# Designing a nanobody against a phosphoglycolate phosphatase

The target was a phosphoglycolate phosphatase from Rhodobacterales, or possibly one domain of it.

Target sequence: MPVDAFLFDKDGTLFDFSETWNTWAADMLAQLSQGDAARAEAMAEAISFDLDQQSFRADSMVIAGTNGEVAAVLAPFVTQMKEAELERFLAQSAASAALSEAVPLADFLDGLLARGKVLGVMTNDAEVSAISQLERSGVLDRFAFVAGFDSGHGAKPDADPLLAFCAAAGVAPERTAMVGDSLHDLIAGAAAGMTRIGVLTGMAEHSDLAPHADVVLPHIGHIPDWLDR

Starting nanobody: QVQLQESGGGLVQAGGSLRLSCAASGYSIEYYTMGWYRQAPGKEREFVAAIILDGSTYYADSVKGRFTISRDNAKNTVYLQMNSLKPEDTAVYYCAALDPFPSRRTYWGQGTQVTVSS

Co-folded model of the target and the binder:
Amino acid sequence: MPVDAFLFDKDGTLFDFSETWNTWAADMLAQLSQGDAARAEAMAEAISFDLDQQSFRADSMVIAGTNGEVAAVLAPFVTQMKEAELERFLAQSAASAALSEAVPLADFLDGLLARGKVLGVMTNDAEVSAISQLERSGVLDRFAFVAGFDSGHGAKPDADPLLAFCAAAGVAPERTAMVGDSLHDLIAGAAAGMTRIGVLTGMAEHSDLAPHADVVLPHIGHIPDWLDR
Amino acid sequence: QVQLQESGGGLVQAGGSLRLSCAASGYSIEYYTMGWYRQAPGKEREFVAAIILDGSTYYADSVKGRFTISRDNAKNTVYLQMNSLKPEDTAVYYCAALDPFPSRRTYWGQGTQVTVSS
């Protein structure tokens, strides 16, 4: 089916999840260890972060955990501050983390707009977080629709928020692609009757996404070539 | 552990004002996105207002110009000033804190009832 519209997930799709959080963790551990290599290694192990690869292992509690849980795990190694101070440091640094764009977003999105495509964002994050992050990247105005779990349309994997995009944008679901990095994106896409484009810039593997996708691309930057096929 | 406690709800006449408070414990609100949500009977919970780390504020269209979110970091408290209240503002109002970590966990208060009579 021809595609007139694209609905993007945010985390792991527009922004590279691993690159963002791996960079944050590397910087955070470097600051907190204060140049003590043994302490950096112990702290990294406590949160399942590989210092040599500069990346989280799949079992890291940081990926699913809260600021307070991570602070409690690291506190035994961070004697220069109280646990409450550590919690504040972690929250501030995470909130300020530089989001790694999966591609140069402005150029990519302008390319799709030049092809006459209608663009939207649907995330299971809060709408205000999506708006602020897209503003920070300078691309909020490229989207006709930005919704979070809290925008009144429900959340993925339900089709409802995806159908809300179609209604707001005046596009048919069968002429729309859902672009996402996780199963709940692709399941929502199937339930909405959309083309399902999986991307590998989140935590899921190709083998996880392929059974639920019409195509799996390395990242969103391959969408223009996919359109020309 | 994050705990949020709302207060300031009640019965008010249309056109009146109320100020809701949300006292936080277990963390400092200045490093989180803080929000207000509401749920009317038989409806889904909906976004009302948010204040993010840099102090920027966001509002639902239905409340823009009438409601103001603010925070007092010294008291670890977030406020919602509600002016020009309408019967359709009747709902349970919830305070929320949005965890900045990758999990994106949301913490909710117990809610406070606001009833606007015509």

The site on the target included hydrophobic helix residues such as Phe17, Trp21 and Trp24, a stretch from Val62 to Val70, a helix from Ala84 to Ala95, and patches around Val128 and Asp150. Numbering runs sequentially along each chain, without an antibody scheme. All structures and outcomes here were predicted rather than measured, and real binding may differ. Each round made one edit to the parent, the best design up to that point.

## The base of CDR3 and CDR1

The first edit was L98A. The binder's Leu98, at the base of CDR3, only grazed the target's Ala126, Val128 and Ser129. Predicted affinity was lower, and the parent stayed. The variant could not be placed reliably on the target. Such faint contacts hardly explain this, so the leucine's bulk may have supported the loop.

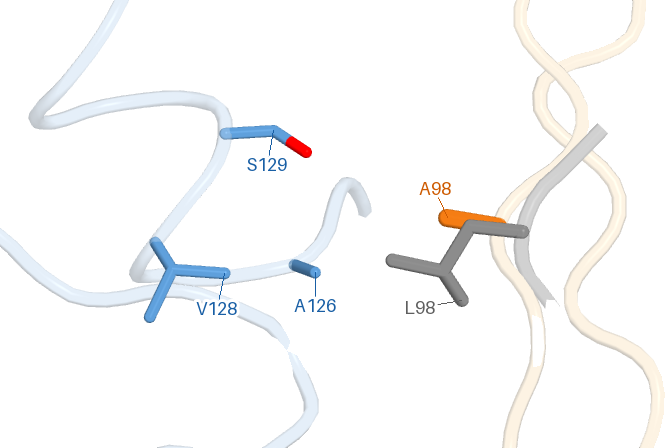
L98A beside the target's Ala126, Val128 and Ser129, with the old side chain gray, the new one orange and target residues blue. Here and below, any dashes link polar atoms that lie close in one sampled model; some don't hold up in repeat predictions, and the text doesn't count them.

Next came Y27H in CDR1, where the tyrosine had only brushed the target's Glu87. This gave higher predicted affinity and became the parent. His27 lay against Glu87 and hydrogen-bonded to it, probably because the compact imidazole could present a donor where tyrosine had not. The binder's Glu30 also gained a salt bridge to the target's Arg88, its Tyr31 traded Gln92 for Glu87, and its Glu44 reached Gly152.

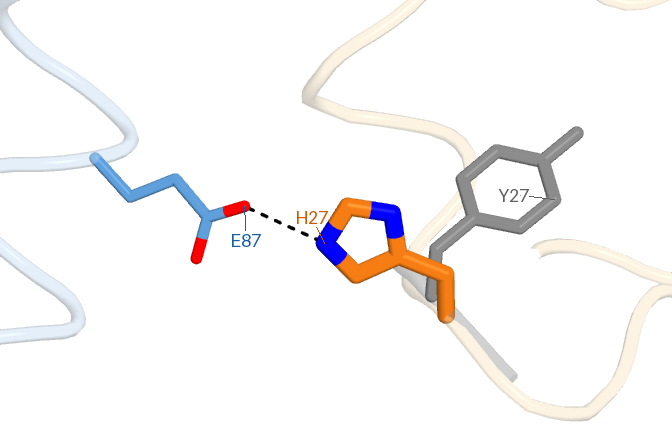
Y27H and the target's Glu87, with the old binder laid onto the new pose.

## CDR3 beside the target's Gly65

S103R replaced a binder serine that rested on the target's Ala64 and hydrogen-bonded to the backbone of Gly65. Predicted affinity was much lower, and the edit was dropped. No trustworthy binding arrangement emerged. Serine can bond to a backbone at very close range, and that spot likely had no room for a long, charged arginine.

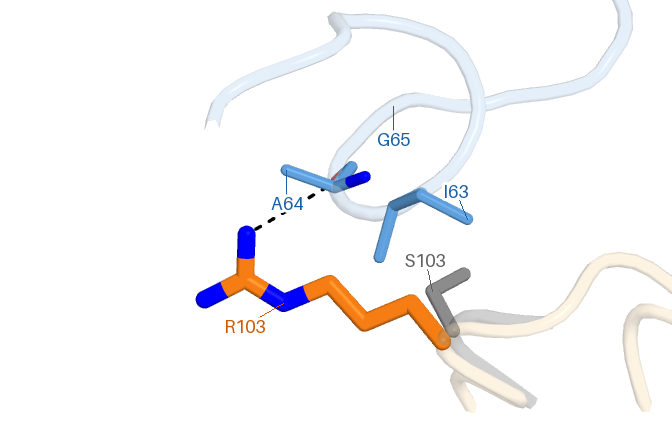
S103R with the target's Ile63, Ala64 and Gly65.

## CDR2 and the target's Val128

The binder's Tyr58 covered the target's Val128, Ile131 and Ser132 and hydrogen-bonded to Glu135. Editing it, as Y58M, lowered predicted affinity, so tyrosine stayed. Methionine kept only the Val128 contact, presumably for want of a broad ring and a hydroxyl. Elsewhere, the binder's Tyr31 lost touch with Ala91, and its Asp99 lost a hydrogen bond to the backbone of Asn67.

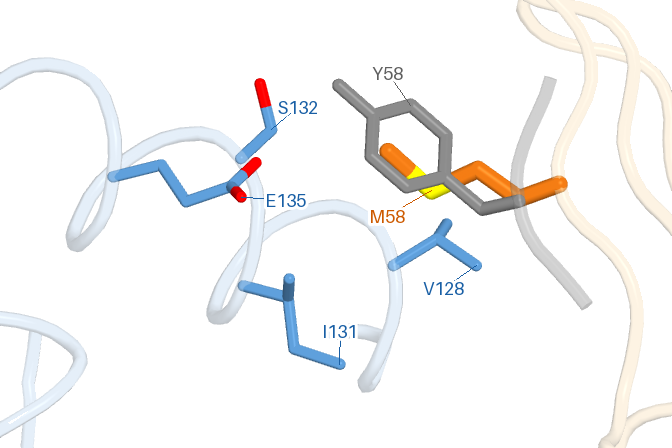
Y58M with the target's Val128, Ile131, Ser132 and Glu135.

The following round tried I52T, at a CDR2 isoleucine that just skimmed the target's Val128. Predicted affinity came out higher, and the edit was carried forward. Thr52 made no consistent contact with the target, so the contacts did not explain the gain. A smaller, more polar residue may simply have suited a position with little to bury.

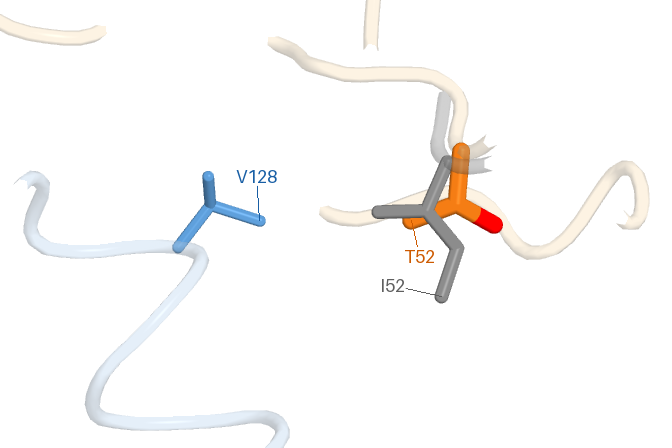
I52T near the target's Val128.

## Along CDR3

P102T altered the binder proline that nestled against the target's Phe17, Trp21 and Ile63. The result was a far lower predicted affinity, and the parent was kept. The variant had no dependable modelled position. Proline both restrains a loop and offers a nonpolar ring to aromatic neighbours, and threonine probably did neither job well.

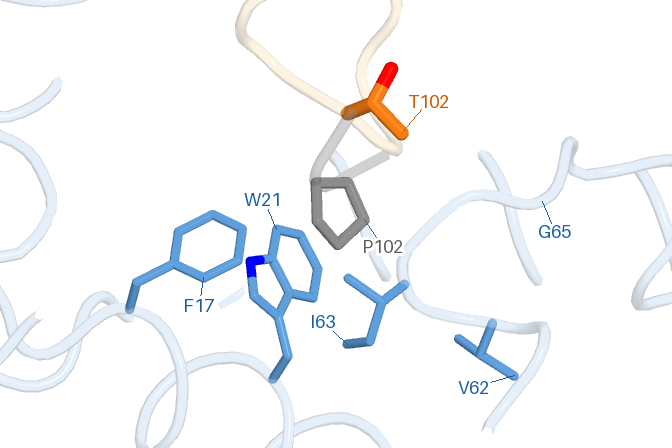
P102T with target residues including Phe17, Trp21 and Ile63.

The binder's Pro100 lay on the target's Ala91, Ala94 and Ala95. With P100L, predicted affinity fell steeply, and proline was retained. Leucine reached only Ala95. The binder's Asp99 also came off Thr66 and its Phe101 off Val62, which a new contact between its Phe47 and the target's Asp150 did not offset. Losses in the neighbours suggested that proline's compact, rigid shape had organised the loop.

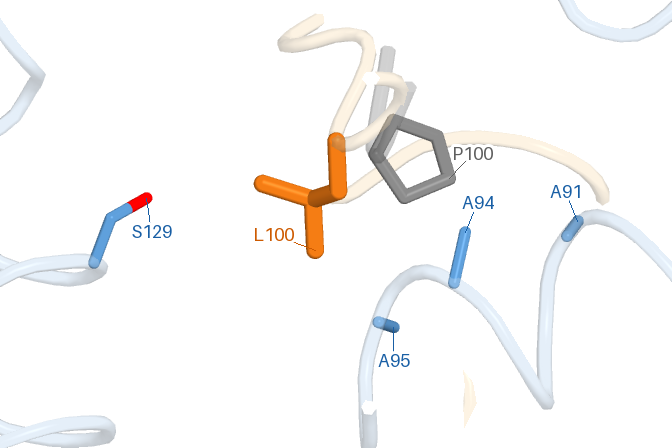
P100L with the target's Ala91, Ala94, Ala95 and Ser129.

L98N returned to the binder's Leu98, which in this parent lightly touched the target's Ala126 and Val128. Predicted affinity was lower, so leucine remained. Asparagine formed no lasting target contact. Although the binder's Tyr31 gained a hydrogen bond to Glu87, its Tyr37 lost one to Asp150, and its Phe47 and Ala50 left Val128. Together with L98A, this implied that a sizeable hydrophobic residue here helped seat the surrounding binder surface.

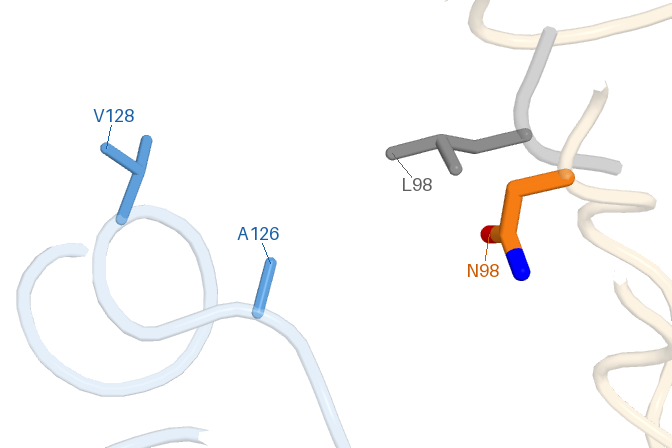
L98N beside the target's Ala126 and Val128.

Then came R105N, at a binder arginine that hydrogen-bonded to the backbone of the target's Ala64 and leaned on Thr66. The variant had lower predicted affinity and was set aside. Asn105 made only glancing contact with those residues, and the binder's Asp99 lost its contact with Thr66. Asparagine can donate hydrogen bonds too, but it was probably too short for this one.

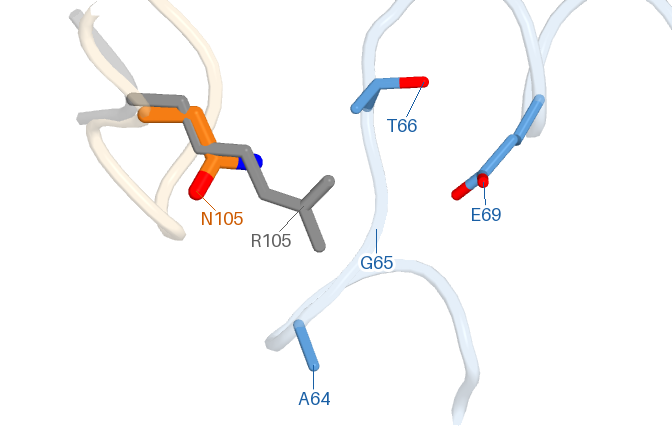
R105N with the target's Ala64, Gly65, Thr66 and Glu69.

## CDR1 against the target's Glu87 and Arg88

Y31F removed the hydroxyl from a binder tyrosine that sat against the target's Glu87, Arg88 and Ala91. Predicted affinity rose, making this the new parent. Phe31 stayed on Glu87 and Arg88 but no longer met Ala91. No added contact accounted for the gain. The hydroxyl had made no hydrogen bond to the target in the parent, so removing it may have lowered the cost of shedding water.

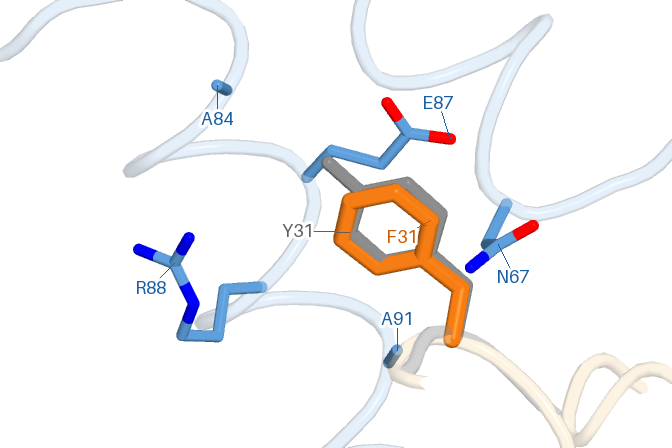
Y31F with target residues including Glu87, Arg88 and Ala91.

## CDR3 from Asp99 to Pro102

The binder's Asp99 touched the target's Thr66 and hydrogen-bonded to the backbone of Asn67. D99A produced a much lower predicted affinity and was not kept. The modelled complex was too uncertain to interpret. Alanine's side chain cannot accept a hydrogen bond, so an anchor for the loop was probably lost.

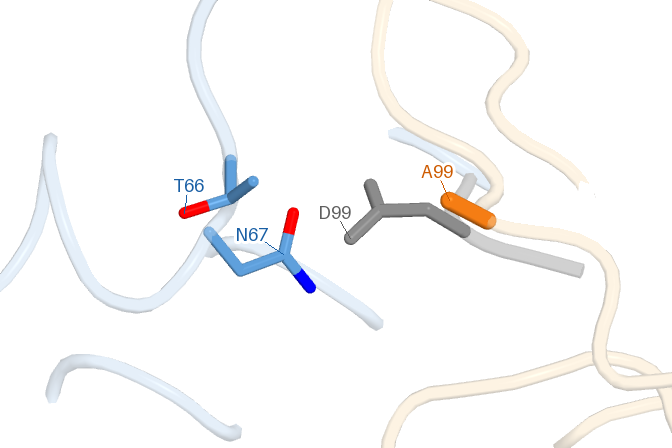
D99A with the target's Thr66 and Asn67.

D99M put a longer, nonpolar side chain at the same position facing the target's Thr66 and Asn67. Predicted affinity was again far lower, and aspartate stayed. Methionine still touched Thr66 but lacked the hydrogen bond. The binder's Pro100 lost Ala94 and its Pro102 lost Phe17, although its Arg104 gained a salt bridge to the target's Asp11. Both edits at this position suggested that filling space could not replace a short hydrogen-bond acceptor.

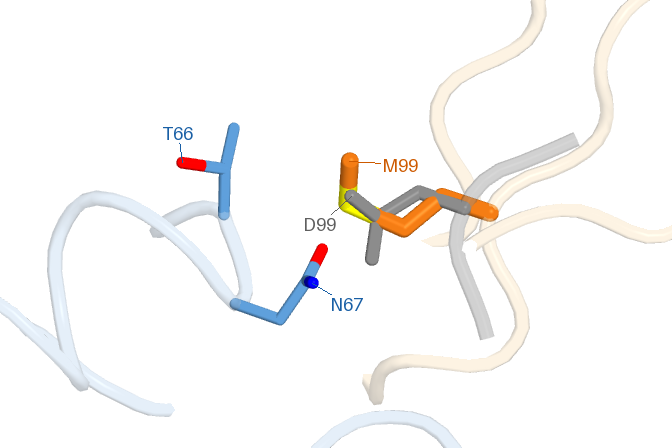
D99M with the target's Thr66 and Asn67.

P102E revisited the binder proline facing the target's Phe17, Trp21 and Ile63. A large drop in predicted affinity left the parent unchanged. No credible placement was found. Burying a charge there would be costly, but neutral threonine had also fared badly, so the missing proline ring was the likelier shared cause.

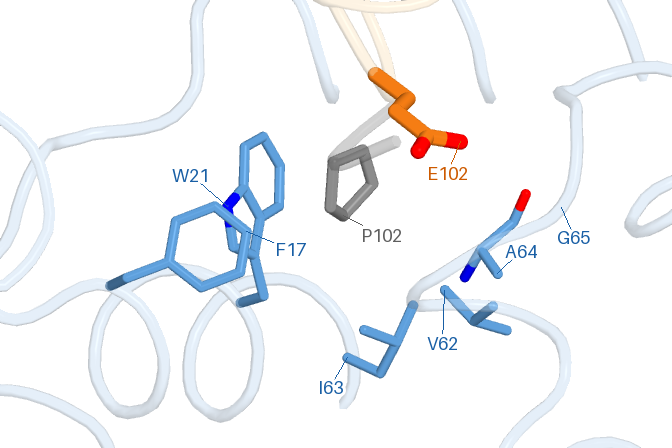
P102E with target residues including Phe17, Trp21 and Ile63.

P100G removed the side chain of the binder proline resting on the target's Ala91, Ala94 and Ala95. Predicted affinity was much lower, and this edit was discarded. Where the variant would sit remained unclear. Since both larger leucine and smaller glycine had fared poorly, proline's particular shape and stiffness seemed to matter.

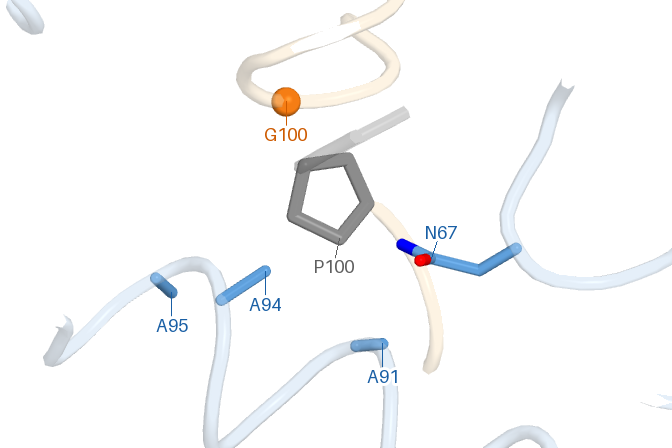
P100G with the target's Asn67, Ala91, Ala94 and Ala95.

## The resulting design

The best design carried Y27H, I52T and Y31F. Its predicted affinity was much higher than the starting nanobody's, and its interface was modelled with confidence.

Final nanobody: QVQLQESGGGLVQAGGSLRLSCAASGHSIEFYTMGWYRQAPGKEREFVAAITLDGSTYYADSVKGRFTISRDNAKNTVYLQMNSLKPEDTAVYYCAALDPFPSRRTYWGQGTQVTVSS

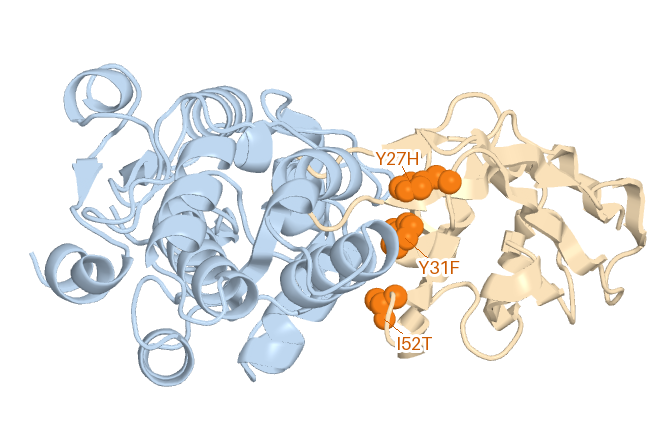
The whole final complex, with the target pale blue, the binder pale orange and the side chains that differ from the start as orange spheres.

## What this target wants from a binder

The predictions favored an intact CDR3 core: Asp99 and Ser103 as short partners for the target's backbone at Asn67 and Gly65, Pro100 on the alanine-rich helix, and Pro102 against Phe17 and Trp21. Every edit at those binder positions sharply lowered predicted affinity. The binder's Phe101 contacted a largely hydrophobic patch including the target's Trp24, Val70 and Leu90, and its Arg104 paired with Asp125, but neither was tested.

Around that core, the predictions favored binder residues with bulk or reach: hydrophobic Leu98, long Arg105 and aromatic Tyr58. Gains came at the edges, from His27 as a hydrogen-bond partner for the target's Glu87, a plain aromatic ring at position 31 and a small polar threonine at 52. They argued against replacing either proline, putting a bulky charge at 103, making position 99 nonpolar, or treating Leu98 as dispensable because its contacts were slight.